The starting design is a 76-residue minibinder that lays its first and third helices against a helix-turn-helix protein from Pseudomonadota.

Target sequence: MLTHRLKEARIRAGLSQERLGILAGIDEATASPRMNQYERGTHAPDFSLACKFAEVLNVPACYFYTVDDELAELTLSWVKLSCADKEKLLAQVKASIT

Starting binder: GEMSLDELIDEFFEIYEKFQKGDLTEKDIDEAEKLIKAYKKLLDKSPDDEEERKDYEEDYKFMERAFKKMKKKLKQ

Co-folded model of the target and the binder:
């Protein structure tokens, strides 16, 4: 998991490490140091916990695993698009790669 | 040689897990105290980044509070 994306999303949401950990279901007594370990990269959350972070932070879970910055920003934008705009975007992309 | 802040708290968490299971010993308390002292000493001279330092300071507060609970429970 890309630790800088977790930290960026947490800061954008205005959450402390402790608050994010609690909201994601980590035990309140250890939430702060556990979150610091995840953001330092000394421990990786499993995918289930990463999905809980994604839900709390209102980002798609793939955001945490997307190495390319432009693609990562696209994943954040994608979830905000209407169904119609998603269809238009996919059609445009498909036409462009031929 | 010397353990990092991250390594010190990892070792502390191993003792904390013994505490949660009810398997804590006096040797574990002695080791936890050594880890907290080493952590504080290293924290006082690093890290340079203020945001990173604040995160590690919160971890220190956790370790001190957990250590107090461990000592209290062992004496019961």
């Amino acid at each position: 998991m890309l630790t800088h994306r977790l930290k960026e999303a947490r800061i954008r949401a205005g959450l402390s490490q402790e608050r994010l950990g609690i909201l994601a279901g980590i035990d309140e007594a250890t939430a702060s140091p556990r979150m610091n370990q995840y953001e330092r990269g000394t421990h990786a959350p499993d995918f289930s916990l990463a999905c809980k972070f994604a839900e709390v932070l209102n980002v798609p879970a793939c955001y945490f695993y997307t190495v390319d910055d432009e693609l990562a920003e696209l994943t954040l934008s994608w979830v905000k698009l209407s169904c119609a705009d998603k269809e238009k975007l996919l059609a445009q992309v498909k036409a462009s790669i031929t | 040689g010397e353990m990092s802040l991250d390594e010190l708290i990892d070792e502390f968490f191993e003792i904390y897990e013994k505490f949660q299971k009810g398997d804590l010993t006096e040797k574990d308390i002695d080791e936890a105290e050594k880890l907290i002292k080493a952590y504080k000493k290293l924290l006082d001279k690093s890290p340079d980044d203020e945001e990173e330092r604040k995160d590690y300071e919160e971890d220190y507060k956790f370790m001190e509070r957990a250590f107090k609970k461990m000592k209290k429970k062992l004496k019961q």

The binder's first helix carries positions 6 to 17 of the interface and its third carries 51 to 62. Its Phe13 and Phe62 meet the target around Thr30 and Pro33, with polar contacts on either side. Every structure and outcome here is computed, reflecting how a predictive model sees the interface rather than any experiment.

## Three acids

What comes of glutamine in place of Asp10, tryptophan in place of Glu51 and serine in place of Asp59?

In order, these acids contact the target's Gln37 and His43, Lys7, and Pro33 and Asn36. The mutant ranks far higher and becomes the working design. The pose shifts: Gln10 hydrogen-bonds to the target's Gln37, Ser59 to its Ser32, and Trp51 rests on its Ile11, Gly14 and Leu15. Added nonpolar contact may help, but the mutations share the credit.

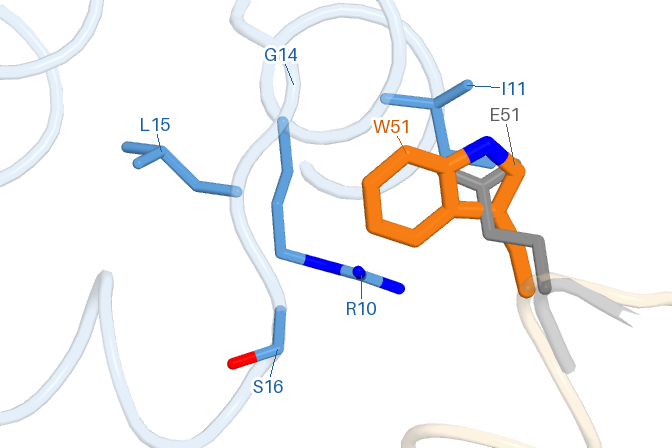
Tryptophan (new, orange) in place of Glu51 (old, gray, overlaid on the new pose) near the target's Ile11, Gly14 and Leu15 (blue). Here and below, any dashes link polar atoms that lie close in one sampled model; the description keeps to bonds found in a majority of the models.

## Along the third helix

How about glutamate in place of Asp55, glutamine in place of Glu58 and tyrosine in place of Phe62?

These touch the target's Arg10 and Gln17, Ser16, and Pro33, respectively. The mutant ranks far lower, with no reliable placement. Asp55's salt bridge to target Arg10 may depend on side-chain length.

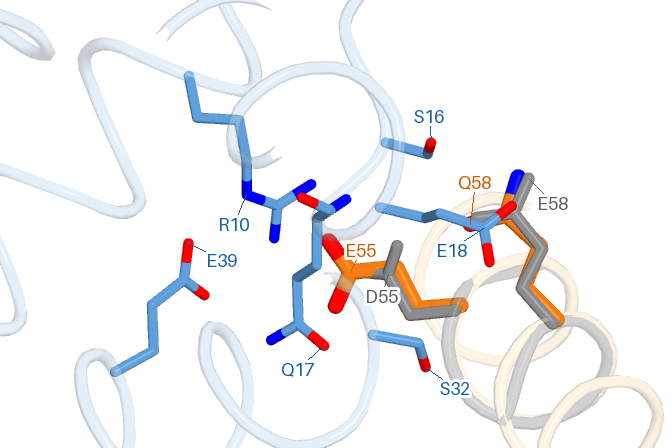
Glutamate at 55 and glutamine at 58, overlaid on the earlier pose, near target Arg10, Ser16 and Gln17.

## Both phenylalanines

What follows from proline in place of Phe13, serine in place of Asp55 and tyrosine in place of Phe62?

Both rings touch target Pro33, and Asp55 pairs with target Arg10. The change is computed to be strongly unfavorable, leaving the pose uncertain. Proline probably distorts the helix, and serine cannot form a salt bridge.

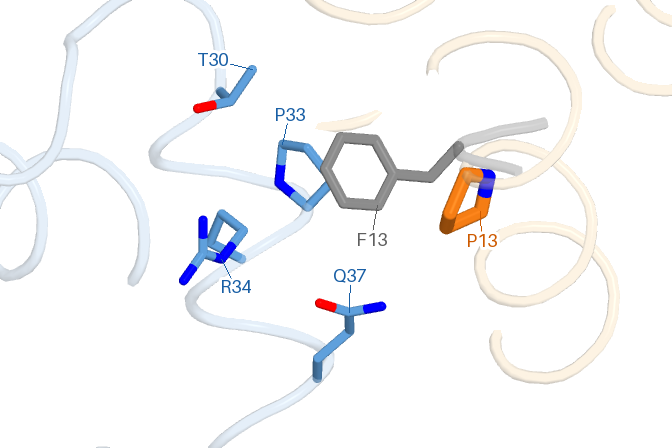
Proline at 13, overlaid on the earlier pose, near target Thr30, Pro33 and Arg34.

## First-helix neighbors

What happens with asparagine in place of Ile9 and valine in place of Gln10?

Ile9 leans on the target's Pro33 and Asn36, while Gln10 hydrogen-bonds to its Gln37. This mutant ranks much lower. Asn9 bonds to target Asn36 and Val10 meets target Thr42. Losing isoleucine's nonpolar surface may be the cost.

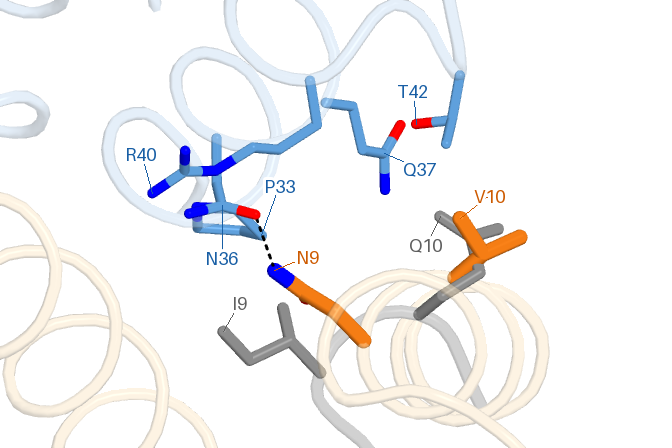
Asparagine at 9 and valine at 10 near target Asn36, Gln37 and Thr42.

## Smaller side chains

What about aspartate in place of Glu7, phenylalanine in place of Tyr56 and serine in place of Glu58?

The first two only graze the target's Arg40 and Asn36; Glu58 hydrogen-bonds to its Ser16. The result is computed to be very unfavorable, and no dependable pose emerges. Serine may be too short to keep that bond.

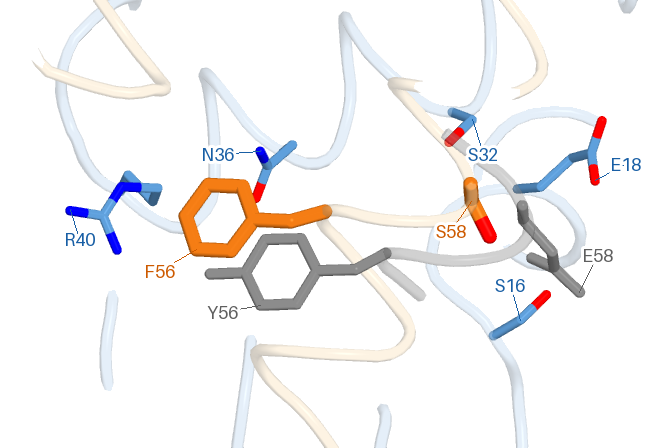
Phenylalanine at 56 and serine at 58 near target Ser16, Asn36 and Arg40.

## Two aspartates

Where do asparagine in place of Asp6 and glutamate in place of Asp55 lead?

Asp6 touches the target's Asn36 and Arg40, and Asp55 its Arg10 and Gln17. The mutant ranks far lower and cannot be placed with confidence. Glutamate at 55 again suggests that charge alone is insufficient, though it is not tested by itself.

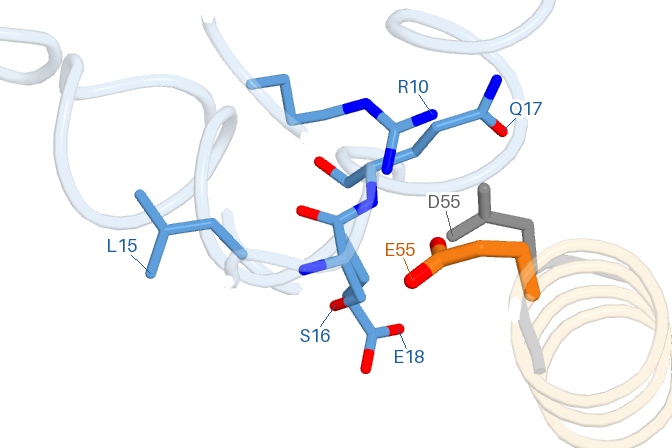
Glutamate at 55, overlaid on the earlier pose, near target Arg10 and Gln17.

## Positions 52, 59 and 65

What is the effect of aspartate in place of Glu52, valine in place of Ser59 and lysine in place of Arg65?

Glu52 and Arg65 form salt bridges with the target's Lys7 and Glu18, and Ser59 bonds to its Ser32. The mutant ranks higher and is the new working design. Asp52 keeps its bridge, while Lys65 has no lasting contact. Val59 retains a backbone bond to target Ser32 and adds packing against target Pro33 and Asn36, a plausible source of the gain. Binder Tyr56 now bonds to target Arg40.

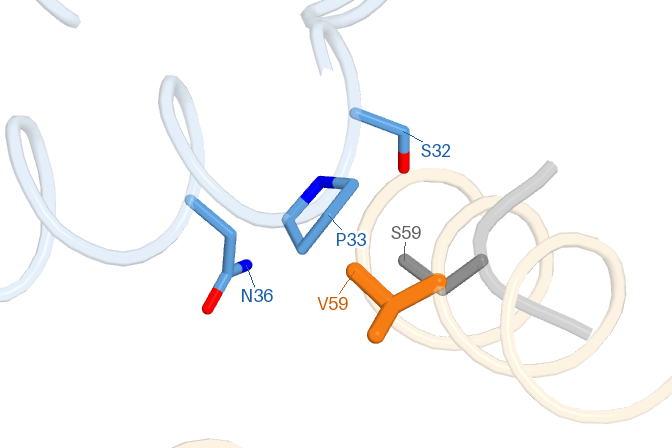
Valine at 59 near target Ser32, Pro33 and Asn36.

## Tryptophan at the edges

What comes of serine in place of Asp6, tryptophan in place of Tyr16 and serine in place of Trp51?

These contact the target's Arg40, Thr30, and Ile11 and Gly14, respectively. The combination is computed to be strongly unfavorable. Trp16 still meets target Thr30, but both serines scarcely reach the target, so the lost salt bridge at 6 and packing at 51 are suspects.

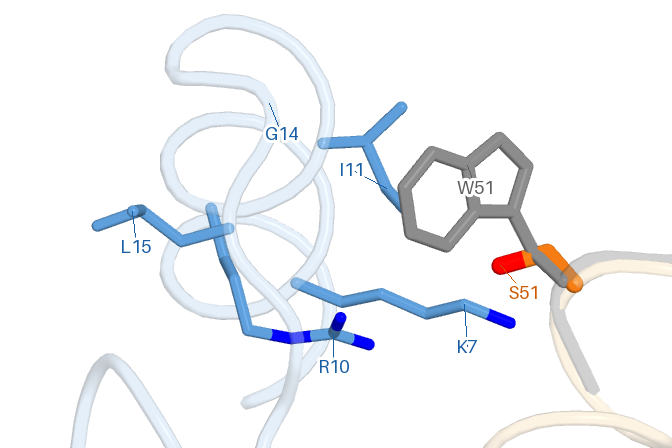
Serine at 51 near target Lys7 and Ile11.

## One helical turn apart

How does the binder fare with tryptophan in place of Tyr56 and asparagine in place of Val59?

Tyr56 bonds to the target's Arg40, and Val59 sits against its Pro33 and Asn36. The mutant ranks lower. Trp56 finds no stable partner, and Asn59 bonds to target Ser32 without valine's packing; either loss could matter.

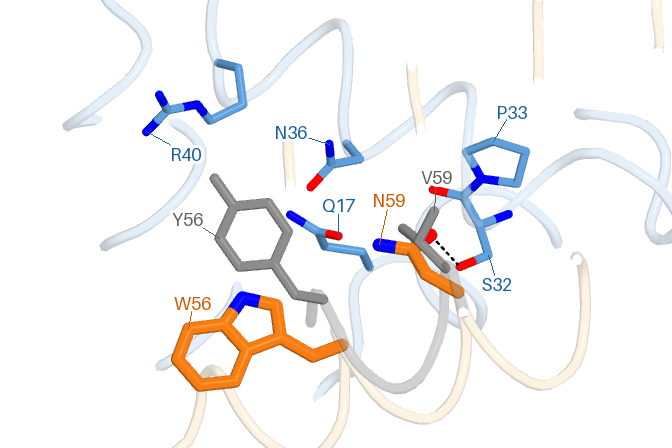
Tryptophan at 56 and asparagine at 59 near target Ser32, Pro33 and Arg40.

## Around the target's Thr30 and Pro33

What about lysine in place of Tyr16, isoleucine in place of Val59 and leucine in place of Phe62?

Together, the old residues cover the target's Ala29, Thr30, Pro33 and Asn36. The mutant ranks far lower and docks differently. Lys16 loses contact, Ile59 moves to target Ser16 and Leu62 to target Ile11. The original patch seems to need shape as well as nonpolar character.

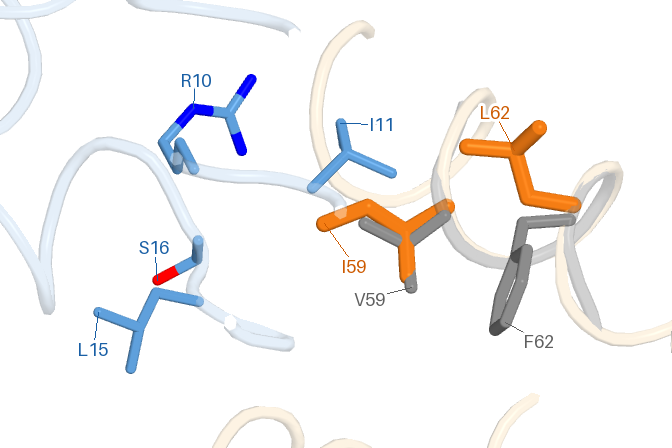
Isoleucine at 59 and leucine at 62 near target Ile11 and Ser16, with the old binder overlaid on the new pose.

## An acidic pair

What happens with histidine in place of Asp55 and threonine in place of Glu58?

Asp55 pairs with the target's Arg10, while Glu58 contacts its Ser16, Glu18 and Ser32. This is computed to be very unfavorable, with no trustworthy pose. Both acids lie near target acids, yet their polar bonds apparently outweigh the repulsion.

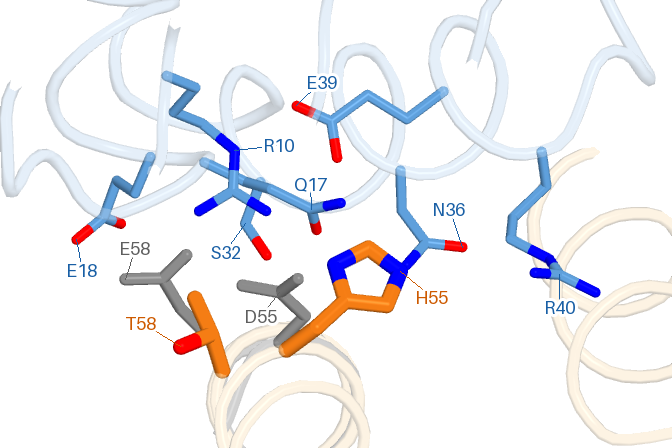
Histidine at 55 and threonine at 58, overlaid on the earlier pose, near target Arg10, Glu18 and Ser32.

## An amide and a hydroxyl

What follows from asparagine in place of Asp55 and tyrosine in place of Phe67?

Asp55 touches the target's Arg10 and Gln17; Phe67 has no regular target contact. The mutant ranks much lower. Asn55 stays against target Gln17 but loses the salt bridge, and Tyr67 remains off the interface. The missing charge is the likelier cause.

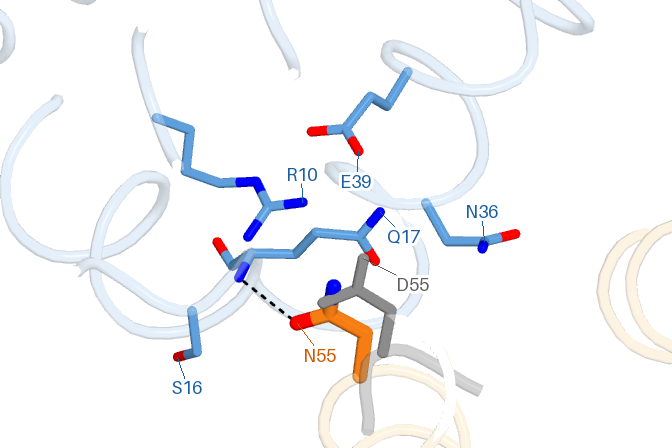
Asparagine at 55 near target Arg10 and Gln17.

## Third-helix aromatics

How about serine in place of Tyr56 and histidine in place of Phe62?

Tyr56 bonds to the target's Arg40, and Phe62 covers its Ala29, Thr30 and Pro33. The pair is computed to be strongly unfavorable. Ser56 only brushes the target, while His62 gains hydrogen bonds to target Glu18, Glu28 and Ala29. These apparently cannot make up for the larger rings.

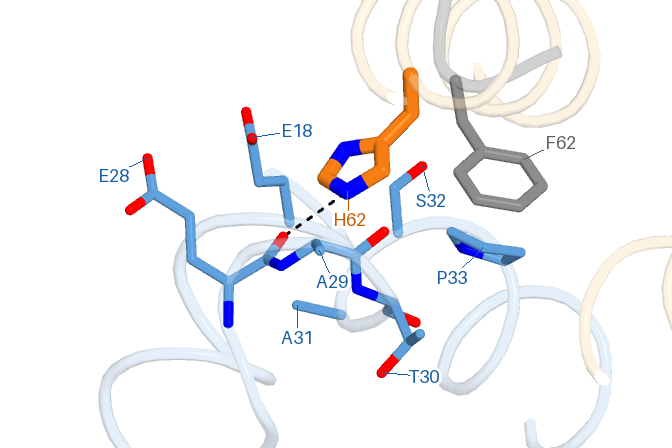
Histidine at 62 near target Glu18, Glu28, Ala29 and Pro33.

## Two rings and an acid

What results from phenylalanine in place of Tyr16, tyrosine in place of Trp51 and asparagine in place of Glu58?

Tyr16 touches the target's Thr30, Trp51 its Ile11 and Gly14, and Glu58 its Ser16, Glu18 and Ser32. The mutant ranks far lower. Phe16 keeps its contact, Tyr51 makes none that lasts, and Asn58 merely grazes target Ser32. The latter two probably explain the drop.

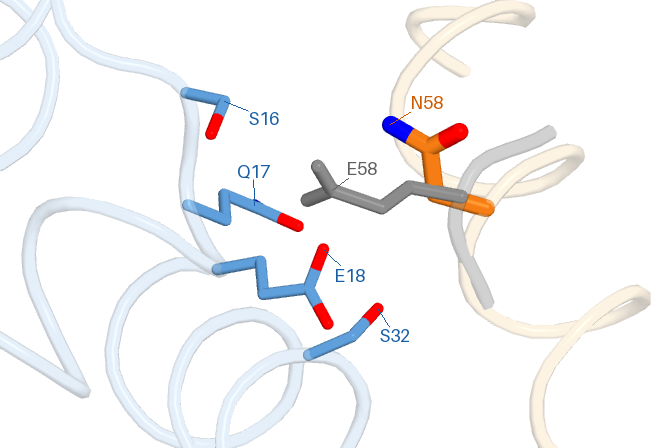
Asparagine at 58 near target Ser16, Glu18 and Ser32.

## Three polar positions

What about valine in place of Gln10, asparagine in place of Asp55 and alanine in place of Glu58?

Gln10 lightly touches the target's Gln37 and Thr42, while the acids bond to its Arg10 and Ser16. The outcome is computed to be very unfavorable, and the pose is unresolved. Removing both acids likely dismantles the third helix's polar network.

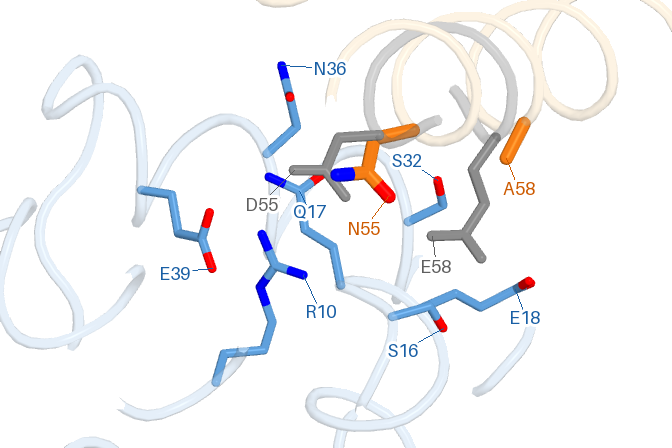
Asparagine at 55 and alanine at 58 near target Arg10, Ser16 and Glu18.

## Along the first helix

Where do lysine in place of Ile9 and tryptophan in place of Tyr16 lead?

Ile9 skims the target's Asn36 and Gln37, and Tyr16 rests on its Thr30. The mutant ranks far lower, without a credible pose. Such modest contacts do not explain this, though lysine might be repelled by target Arg40.

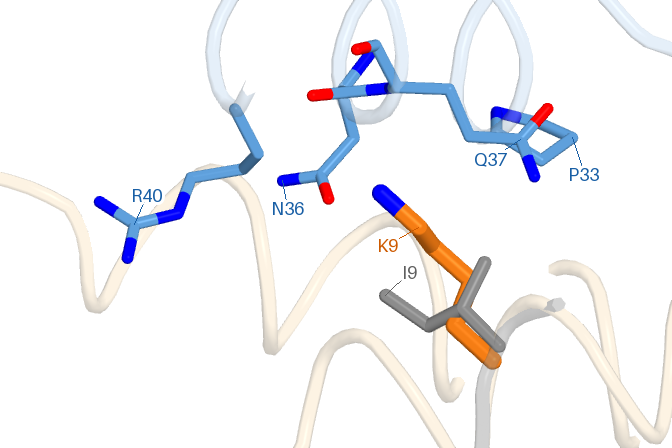
Lysine at 9, overlaid on the earlier pose, near target Asn36, Gln37 and Arg40.

## Positions 10 and 51

What comes of valine in place of Gln10 and aspartate in place of Trp51?

Gln10 hardly reaches the target's Gln37 and Thr42; Trp51 lies on its Ile11 and Gly14. The mutant is computed to be favorable and becomes the working design. Val10 settles against target Thr42, and Asp51 still touches target Ile11. A large ring at 51 thus seems dispensable, and an acid may suit the nearby target Lys7 and Arg10, although no salt bridge appears.

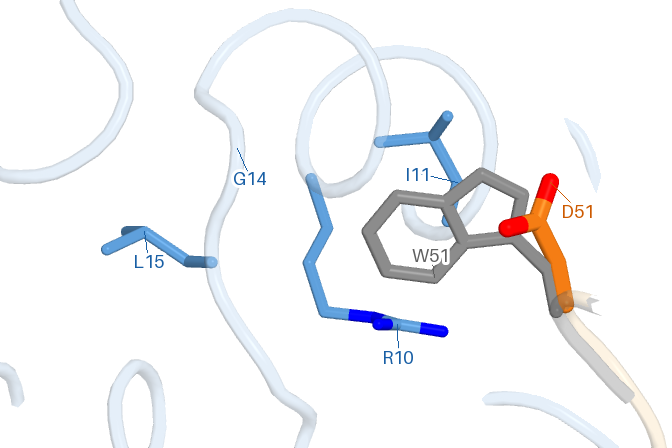
Aspartate at 51 near target Arg10 and Ile11.

## Positions 6, 13 and 62

What happens with glutamate in place of Asp6, glutamate in place of Phe13 and valine in place of Phe62?

Asp6 pairs with the target's Arg40, and the rings span its Ala29, Thr30, Pro33 and Arg34. The mutant ranks much lower. Glu6 keeps the salt bridge, but Glu13 touches only target Pro33, and Val62 only target Ser32 and Pro33. Reduced nonpolar cover is the probable cause.

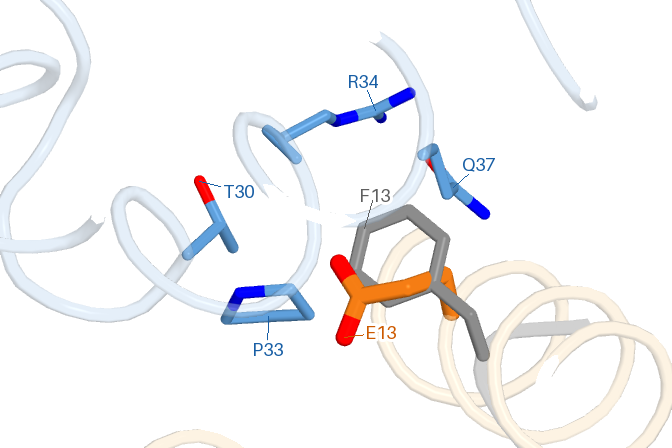
Glutamate at 13 near target Thr30, Pro33 and Arg34.

## Positions 13, 52 and 58

How about methionine in place of Phe13, tryptophan in place of Asp52 and tyrosine in place of Glu58?

Phe13 covers the target's Thr30, Pro33 and Arg34, Asp52 pairs with its Lys7, and Glu58 bonds to its Ser16 and Glu18. The change is computed to be unfavorable. Met13 preserves the packing, but both new rings make only glancing contact, which points to the lost polar bonds.

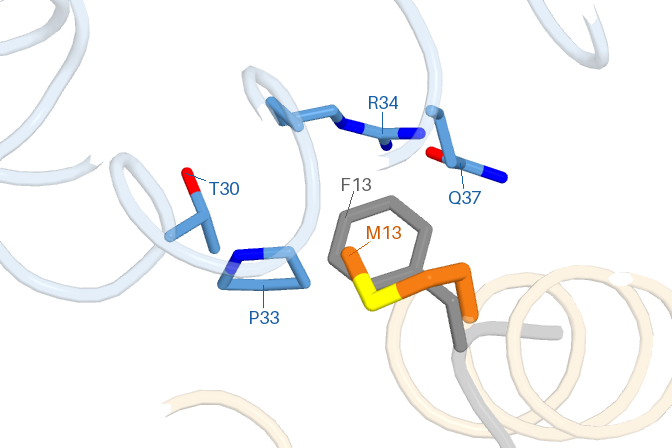
Methionine at 13 near target Thr30, Pro33 and Arg34.

## What the target asks of a binder

The best design overall carries Val10, Asp51, Asp52, Val59 and Lys65. It ranks far higher than the start, and its interface is predicted with confidence.

Final binder: GEMSLDELIVEFFEIYEKFQKGDLTEKDIDEAEKLIKAYKKLLDKSPDDEDDRKDYEEVYKFMEKAFKKMKKKLKQ

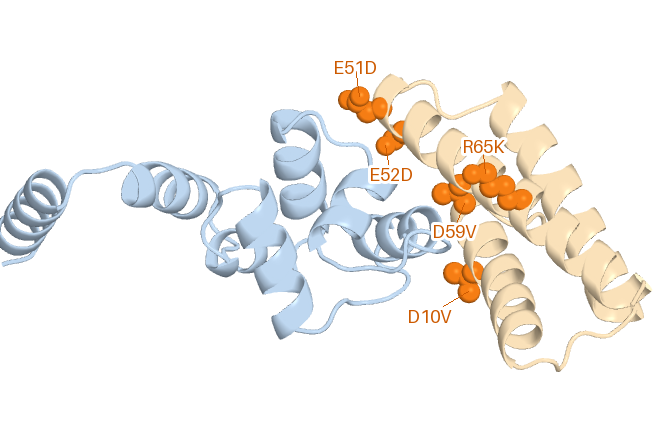
The final complex, with the target pale blue, the binder pale orange and side chains that differ from the start as orange spheres.

The predictions favor a nonpolar center: the binder's Phe13, Val59 and Phe62 around the target's Pro33, flanked by Tyr16 on target Thr30, Ile9 on target Gln37 and Val10 on target Thr42. Around it, they favor acids at binder positions 6, 52 and 55, facing the target's Arg40, Lys7 and Arg10. The binder's Glu58 supplies hydrogen bonds to target Ser16 and the backbone of target Glu18, and its Tyr56 bonds to target Arg40. Position 51 accommodates tryptophan or aspartate, both touching target Ile11.

Mutations always come in groups here, so single-position lessons are inferences. Still, the predictions argue against replacing the binder's Asp55 or Glu58, even conservatively, against polar residues at 9, and against giving up the phenylalanines at 13 and 62.